Target, metallothionein: MEIKLESIITCPNCGHKKEEIMPTNACQYFYECEKCKTMLKPLEGDCCVYCSYGSVKCPPIQEGAKCC

Starting antibody Fv, with each chain numbered sequentially: VH: QVQLLESGGKLVKPGGSLRLSCAASGFTFSDNDMIWIRQAPGKGLEWISYIIASGDEAIYADSLMGRFTISRDNAKNSLYLQMNSLRTEDTAVYYCARYKLFNGRSISDLTDRMHWGQGTLVTVSS VL: DIVMTQSPLSLPVTPGEPASISCRSSQSLQKPNVITSFEWYLQKPGQSPQLLIYLVSNRASGVPDRFSGSGSGTDFTLKISRVEAEDAGVYYCMQILNGRYTFGGGTKVEIK

Predicted complex (target, then binder):
Amino acid sequence: MEIKLESIITCPNCGHKKEEIMPTNACQYFYECEKCKTMLKPLEGDCCVYCSYGSVKCPPIQEGAKCC
Amino acid sequence: QVQLLESGGKLVKPGGSLRLSCAASGFTFSDNDMIWIRQAPGKGLEWISYIIASGDEAIYADSLMGRFTISRDNAKNSLYLQMNSLRTEDTAVYYCARYKLFNGRSISDLTDRMHWGQGTLVTVSS
Amino acid sequence: DIVMTQSPLSLPVTPGEPASISCRSSQSLQKPNVITSFEWYLQKPGQSPQLLIYLVSNRASGVPDRFSGSGSGTDFTLKISRVEAEDAGVYYCMQILNGRYTFGGGTKVEIK
């Protein structure tokens, strides 16, 4: 089971994409788009912004953990 | 300590050009967005432009009609504003500011969101 | 374009008394799954502006707890529970929407 640390997050407001290195030991609940400055929260049912808007799930979810 | 020092403000004639600089220290410049904001004498604050940390994207206030260009040199920890076709209504104190993006778990972890320089005065007068 | 309208324009306050400043946006700033990017700044005489409140209601580092922010949609308020002499200056609201920053026109708070 390889844990992917890179995710491409896509801003749902402006479409801006950025590759991020996800934290391995913390939930990322708030994310500010660097282009349009929209401060994002996860979609209902997701516990982190990478699960909602990223190309891969956050590392804790990849490892089978519950939400933060 | 975050420090921002604007320079280059002076008296110029209408139609002229001027380049402002902002020297940054006390933080990792290449990780932070940078902003220009101005304040005409006795008036309120007006946003001009920002440039993201990488320098790849810049956004401008519509009122500038393409006369101003923001840029940054991450190797020199410097922010610039090139101003062309200056008008008397461009007379203002010009501030640079550092804007700290937030990615994290709790909003209370966001400290020192916005830090302003001291400003540099640009006077456009014939 | 979004217009941010502050009231009052001038606010004389006796030290020790509360103060309240209103800011109204011409459009709702509220969106699903988004925290509203709304801030309050204080510009003391002869100084550059300083951040007081970010994301509607969060105090910036070093800001006393007598300052509080609230609001949603189009209506936002800054309250000072007991005004002190060092609170004098011009207060500005600011919002960020779709990458554009807009300041209110300012409220001048004067002591006595």

Every structure and effect reported here comes from computational prediction rather than measurement.

## Variant 1: heavy I107L + light N98D

Heavy Ile107, in CDR-H3, rests against target Phe30, while light Asn98, in CDR-L3, hydrogen-bonds to target Asn13. Predicted affinity is essentially unchanged, and the starting design remains the current lead. Both contacts persist, probably because leucine offers a similar hydrophobic surface and aspartate can still accept a hydrogen bond.

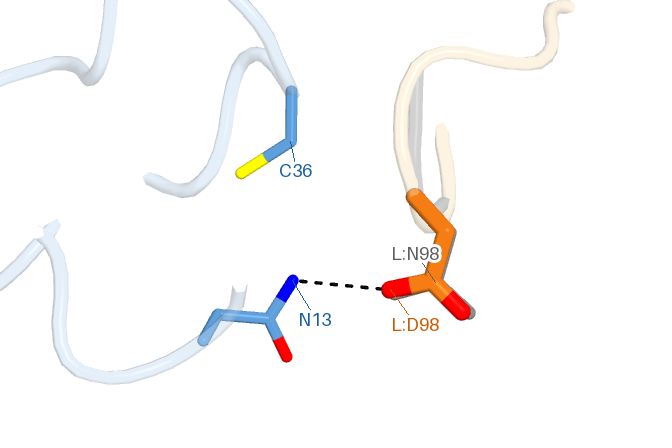
Light N98D near target Asn13 and Cys36, with the old side chain gray, the new one orange and target residues blue, as in all close-ups. Each close-up shows one of several predicted models, with close polar atoms joined by dashes; the text follows the consensus of the predictions, so the two can differ.

## Variant 2: light I35Y + S37Y

In CDR-L1, Ile35 contacts target Phe30, Met39 and Lys41 and pairs its backbone with Met39. Light Ser37 only grazes target Lys37 and Met39. The result is a large predicted loss. Light Tyr35 keeps the old contacts and Tyr37 reaches target Glu32 and Met39, but light Leu55 leaves Met39 and heavy Asn103 loses its bond to the Glu32 backbone. Two added rings may crowd this region.

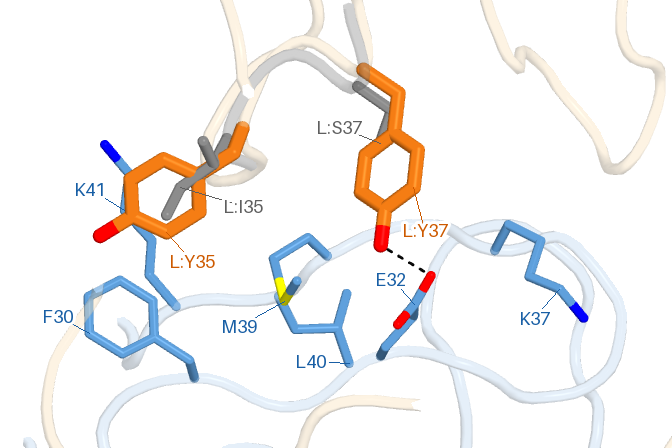
Light I35Y + S37Y with target Phe30, Glu32, Met39 and Lys41.

## Variant 3: heavy L101N + N103D + S106F

Within CDR-H3, Leu101 lies against target Glu32, Glu34 and Lys37. Heavy Asn103 touches target Tyr31 and bonds to the Glu32 backbone, and heavy Ser106 brushes target Phe30. Predicted affinity holds about level, so the current lead stays. Heavy Asn101 makes little contact, Asp103 bonds through its backbone to target Gln28, and Phe106 finds no stable partner. Two backbone bonds elsewhere in the loop also disappear, and the contacts do not explain this tolerance.

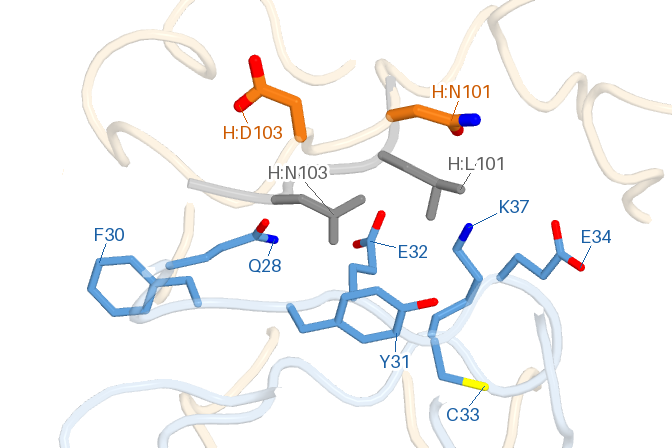
Heavy L101N + N103D with target Gln28, Tyr31, Glu32, Glu34 and Lys37.

## Variant 4: heavy Y99Q + light N33W + G99Q

Heavy Tyr99 hydrogen-bonds to target Glu32 and lies against Glu32 and Lys37. Light Asn33 touches target Leu43 and pairs backbones with Lys41, as light Gly99 does with target Cys36. Predicted affinity is much lower. Heavy Gln99 bonds to target Lys37, and light Trp33 trades Leu43 for target Pro12, Asn13 and Leu40. Light Gln99 loses the backbone pairing, and the salt bridge from heavy Glu57 to target Lys35 breaks. The bulkier light-chain residues may disturb the fit, though no substitution is isolated.

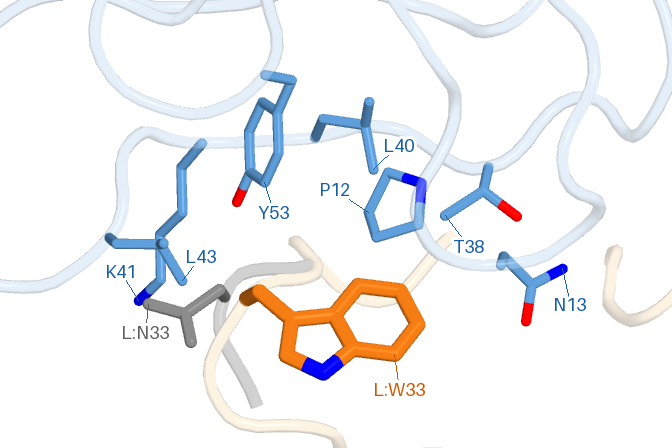
Light N33W with target Pro12, Asn13, Leu40, Lys41 and Leu43.

## Variant 5: heavy S106D + I107L + light I35V

All three positions border target Phe30: heavy Ser106 marginally, heavy Ile107 directly, and light Ile35 while also contacting target Met39 and Lys41. The combination brings a predicted gain and becomes the current lead. The contacts stay the same and do not explain the improvement. Since I107L was part of a neutral variant earlier, the added charge or the smaller valine seems a likelier source.

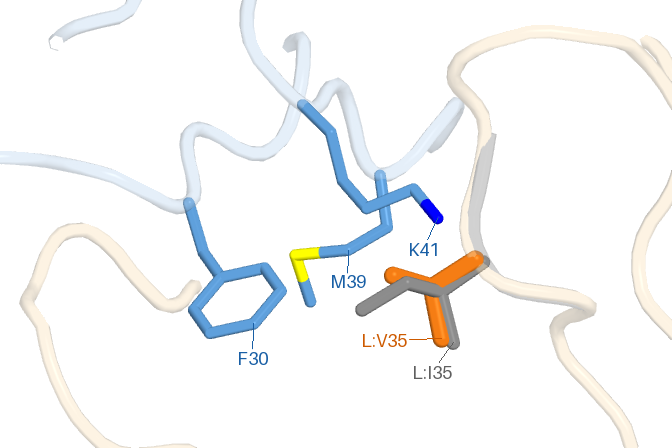
Light I35V with target Phe30, Met39 and Lys41.

## Variant 6: heavy R105Q + R113I

In CDR-H3, Arg105 bonds to the backbone of target Cys68, and Arg113 forms a salt bridge with target Glu32. A predicted loss follows. Heavy Gln105 switches to the backbone of target Cys27, while Ile113 has no lasting target contact. Removing the positive partner of Glu32 is a plausible cause.

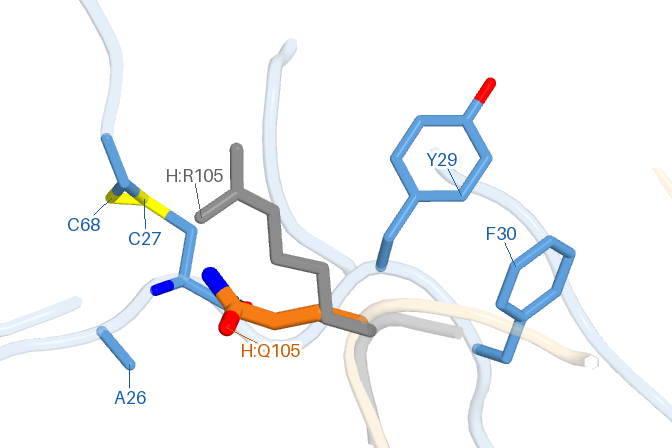
Heavy R105Q with target Cys27 and Cys68.

## Variant 7: heavy G104L + R105Y + L107I

Heavy Gly104 pairs its backbone with target Tyr29 and Phe30, heavy Arg105 reaches the target Cys68 backbone, and heavy Leu107 leans on Phe30. Predicted affinity is lower. Heavy Leu104 and Tyr105 touch target Gln28 and Pro23, respectively, and Ile107 disengages. Backbone pairing is lost at position 104 and between heavy Phe102 and target Glu32, suggesting that CDR-H3 slips out of alignment.

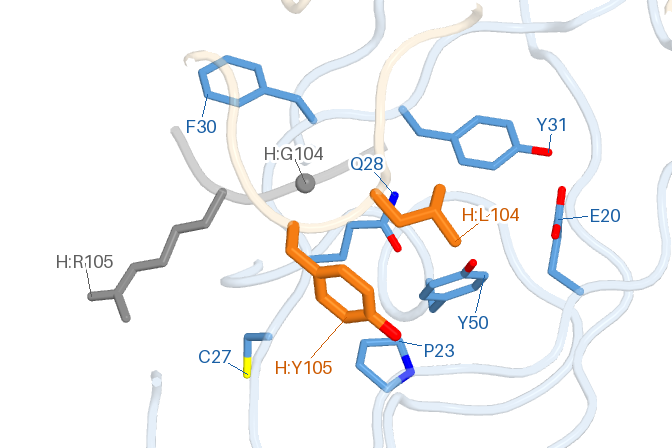
Heavy G104L + R105Y with target Pro23, Gln28 and Phe30.

## Variant 8: heavy L107I + R113Q + light Y101H

Heavy Leu107 contacts target Phe30, heavy Arg113 pairs with target Glu32, and light Tyr101 in CDR-L3 skims target Lys37. This variant shows a predicted loss. Heavy Ile107 stays on Phe30, light His101 has no stable contact, and heavy Gln113 offers Glu32 only a neutral hydrogen bond. Together with variant 6, this suggests that the charge of Arg113 matters.

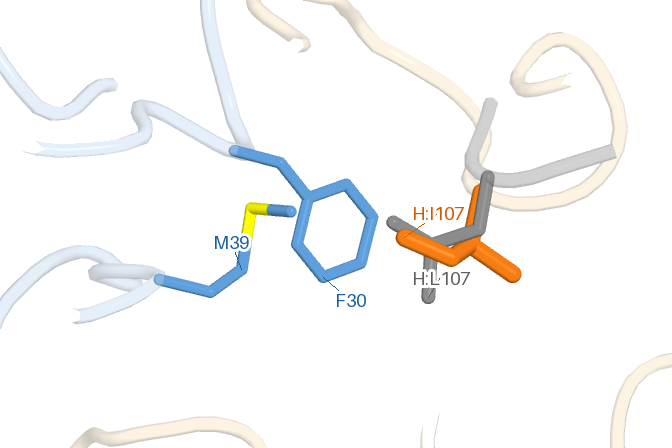
Heavy L107I with target Phe30 and Met39.

## Variant 9: heavy I52R + Y99E + L101H

Ile52 in CDR-H2 touches target Glu34. Heavy Tyr99 and Leu101 both contact target Glu32 and Lys37, and Leu101 also reaches Glu34. Predicted affinity falls. Heavy Arg52 and Glu99 form salt bridges with Glu34 and Lys37, respectively, but His101 disengages, and heavy Tyr50 and Glu57 release target Lys35. Losing the hold on Lys35 may outweigh the new charge pairs.

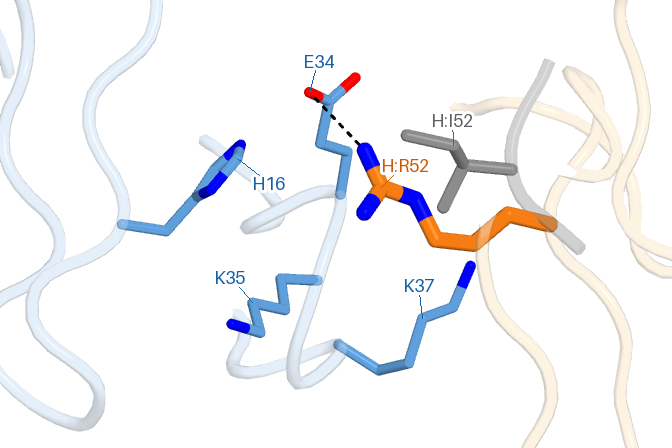
Heavy I52R with target Glu34, Lys35 and Lys37.

## Variant 10: heavy F102V + G104V + light N98D

Heavy Phe102 contacts target Phe30 and Met39 and bonds through its backbone to Glu32. Heavy Gly104 pairs with the target backbone at Tyr29 and Phe30, and light Asn98 bonds to target Asn13. Predicted affinity is higher, and all three substitutions enter the current lead. Those contacts survive, heavy Val104 adds packing against Phe30, and heavy Asn103 gains hydrogen bonds to target Gln28 and target Tyr50. Valine favors an extended backbone, so the two valines may steady CDR-H3 along the target strand.

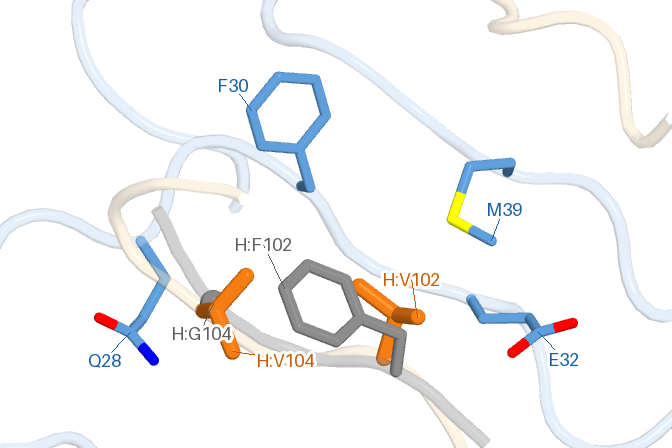
Heavy F102V + G104V with target Gln28, Phe30, Glu32 and Met39.

## Variant 11: heavy D33R + V104I + light Y101H

Asp33 in CDR-H1 forms a salt bridge with target Lys37, which light Tyr101 also touches. Heavy Val104 rests on target Phe30 and pairs backbones with Tyr29 and Phe30. The predicted loss is large. Heavy Arg33 turns to target Glu32, Cys33 and Glu34, heavy Tyr99 leaves Glu32, and light His101 bonds to Lys37. Heavy Ile104 still touches Phe30 but, like leucine earlier, lacks the backbone bonds. Both the charge reversal and excess bulk at position 104 could contribute.

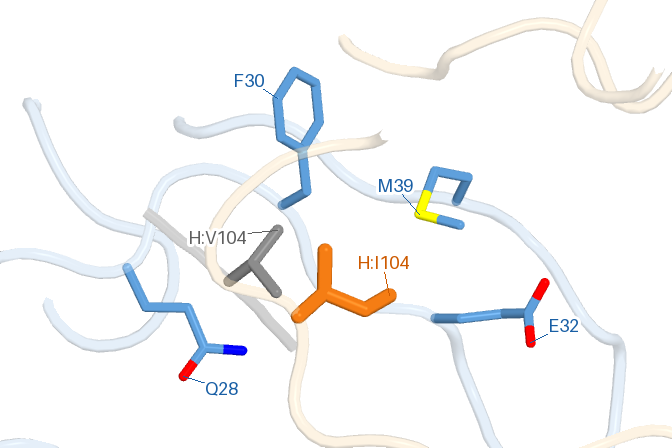
Heavy V104I with target Gln28, Phe30, Glu32 and Met39.

## Variant 12: heavy Y99W + V102A

Heavy Tyr99 bonds to target Glu32 and lies against Glu32 and Lys37. Heavy Val102 touches target Phe30 and Met39, with its backbone bonded to Glu32. Predicted affinity scarcely moves, and the current lead is retained. Heavy Trp99 keeps the hydrogen bond and the Lys37 contact, while Ala102 gives up Phe30 but preserves the rest. The backbone at position 102 may matter more than side-chain packing.

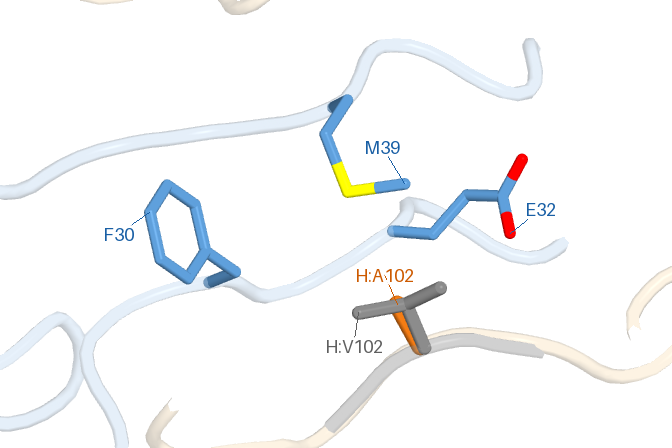
Heavy V102A with target Phe30, Glu32 and Met39.

## Variant 13: heavy V104G + light V35I + D98N

These substitutions restore three starting residues. Heavy Val104 and light Val35 both touch target Phe30, Val35 also meets target Met39 and Lys41, and light Asp98 bonds to target Asn13. The reversion gives a predicted loss. Heavy Gly104 keeps its backbone bonds but loses the Phe30 packing, light Ile35 misses Lys41, and light Asn98 retains Asn13. Heavy Arg105 also loses a backbone bond to target Gln28, perhaps because glycine loosens the loop.

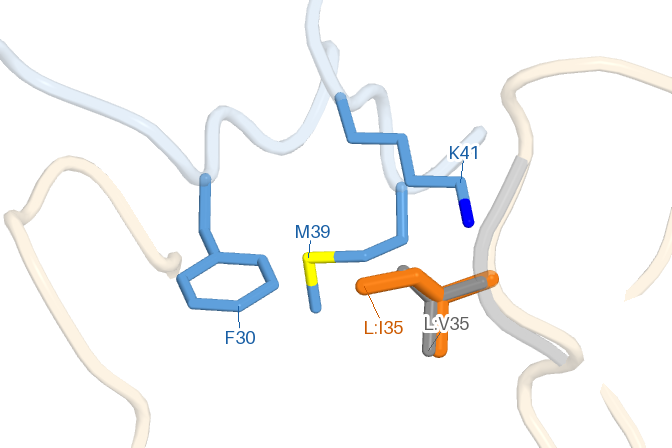
Light V35I with target Phe30, Met39 and Lys41.

## Variant 14: heavy R105Y + light I96D

The backbone of heavy Arg105 bonds to target Gln28, and Ile96 in CDR-L3 sits against target Lys37. Predicted affinity drops sharply. Heavy Tyr105 keeps the backbone bond, but light Asp96 lands near target Glu32 without pairing with Lys37, and heavy Asp33 now lies close to target Glu34. Lost hydrophobic contact and repulsion between acids are likely contributors.

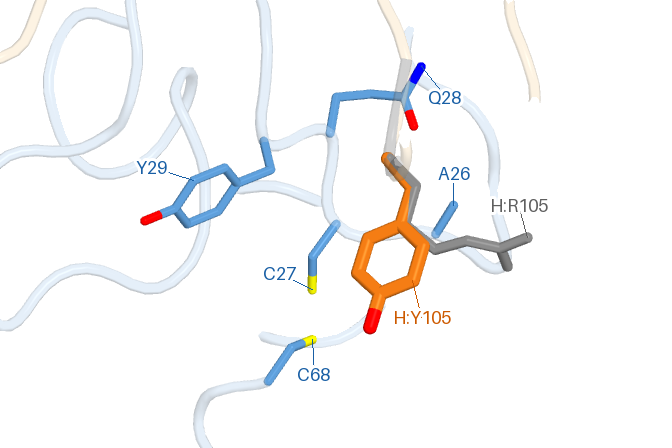
Heavy R105Y with target Cys27, Gln28 and Cys68.

## Variant 15: heavy A53P + Y99E

Ala53 in CDR-H2 has no consistent target contact, while heavy Tyr99 engages target Glu32 and Lys37. The pair yields a predicted gain and becomes the current lead. Heavy Pro53 meets target Glu34, and Glu99 forms a salt bridge with Lys37 despite lying near the like-charged Glu32. Unlike in variant 9, which also carried Y99E, the hold on target Lys35 survives, and heavy Tyr50 adds packing there. Proline may also stiffen CDR-H2, although the two effects cannot be separated.

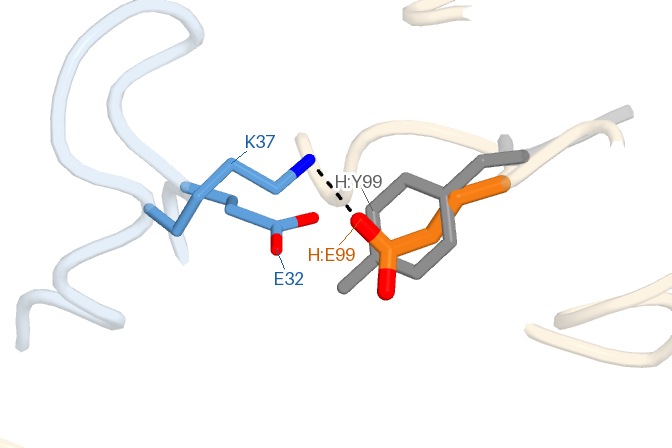
Heavy Y99E with target Glu32 and Lys37.

## Variant 16: heavy I52L + V104G + D106Y

Heavy Ile52 contacts target Glu34, heavy Val104 packs and pairs backbones at target Phe30, and heavy Asp106 lies at the fringe of that ring. A large predicted loss results. Heavy Leu52 adds contact with target Lys35, and Tyr106 remains peripheral. As in variant 13, glycine at position 104 comes with loss of the Phe30 packing and of the bond from heavy Arg105 to target Gln28. This supports a role for valine, although removing the charge at position 106 may also count.

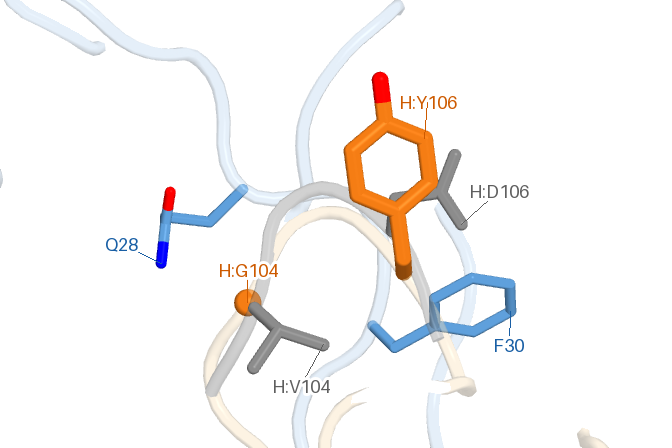
Heavy V104G + D106Y with target Gln28 and Phe30.

## Variant 17: heavy V102F + light N33Y

Heavy Val102 touches target Phe30 and Met39 and bonds to Glu32. Light Asn33 contacts target Leu43 and pairs backbones with Lys41. Predicted affinity is far lower. Both keep their backbone bonds, but heavy Phe102 trades Phe30 for packing on Glu32, light Tyr33 leaves Leu43, and light Lys31 loses its bond to target Asn13. As in variant 4, an aromatic ring at light position 33 may fit poorly.

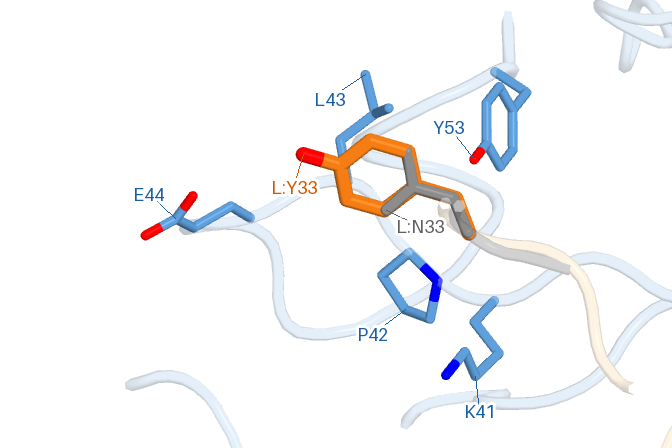
Light N33Y with target Lys41, Pro42 and Leu43.

## What the predictions favor

Variant 15 is the best design overall, with a large predicted gain over the start. It carries heavy A53P + Y99E + F102V + G104V + S106D + I107L and light I35V + N98D.

Final sequence: VH: QVQLLESGGKLVKPGGSLRLSCAASGFTFSDNDMIWIRQAPGKGLEWISYIIPSGDEAIYADSLMGRFTISRDNAKNSLYLQMNSLRTEDTAVYYCAREKLVNVRDLSDLTDRMHWGQGTLVTVSS VL: DIVMTQSPLSLPVTPGEPASISCRSSQSLQKPNVVTSFEWYLQKPGQSPQLLIYLVSNRASGVPDRFSGSGSGTDFTLKISRVEAEDAGVYYCMQILDGRYTFGGGTKVEIK

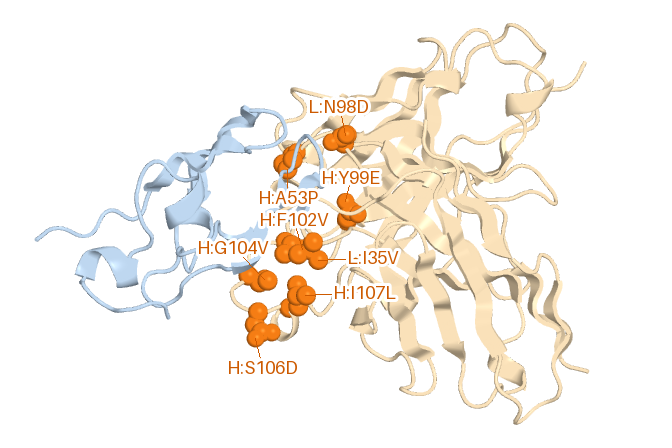
The final complex, with the target pale blue, the binder pale orange and side chains that differ from the start as orange spheres.

The predictions favor a binder that pairs its backbone with the target: heavy positions 102 and 104 with target Tyr29, Phe30 and Glu32, and light positions 33, 35 and 99 with target Lys41, Met39 and Cys36. Compact hydrophobic side chains suit the target's Phe30 and Met39 patch, with valine at heavy 102, heavy 104 and light 35, and leucine at heavy 107. Alanine appears tolerated at heavy 102, whereas every variant replacing heavy Val104 shows a predicted loss.

Around the target's charged residues, the predictions favor heavy Asp33 and Glu99 facing Lys37, heavy Glu57 and Tyr50 holding Lys35, and heavy Arg113 paired with Glu32. Nonpolar heavy Ile52 and Pro53 suit target Glu34, and light Ile96 suits target Lys37.

Changes to avoid, with the caution that each was tested alongside others, are aromatic rings at light 33, 35 and 37, a bulky replacement for light Gly99, an acid at light 96, charge reversal at heavy 33 and loss of the charge at heavy 113. New side-chain contacts generally bring no predicted gain when existing backbone bonds or salt bridges are lost with them.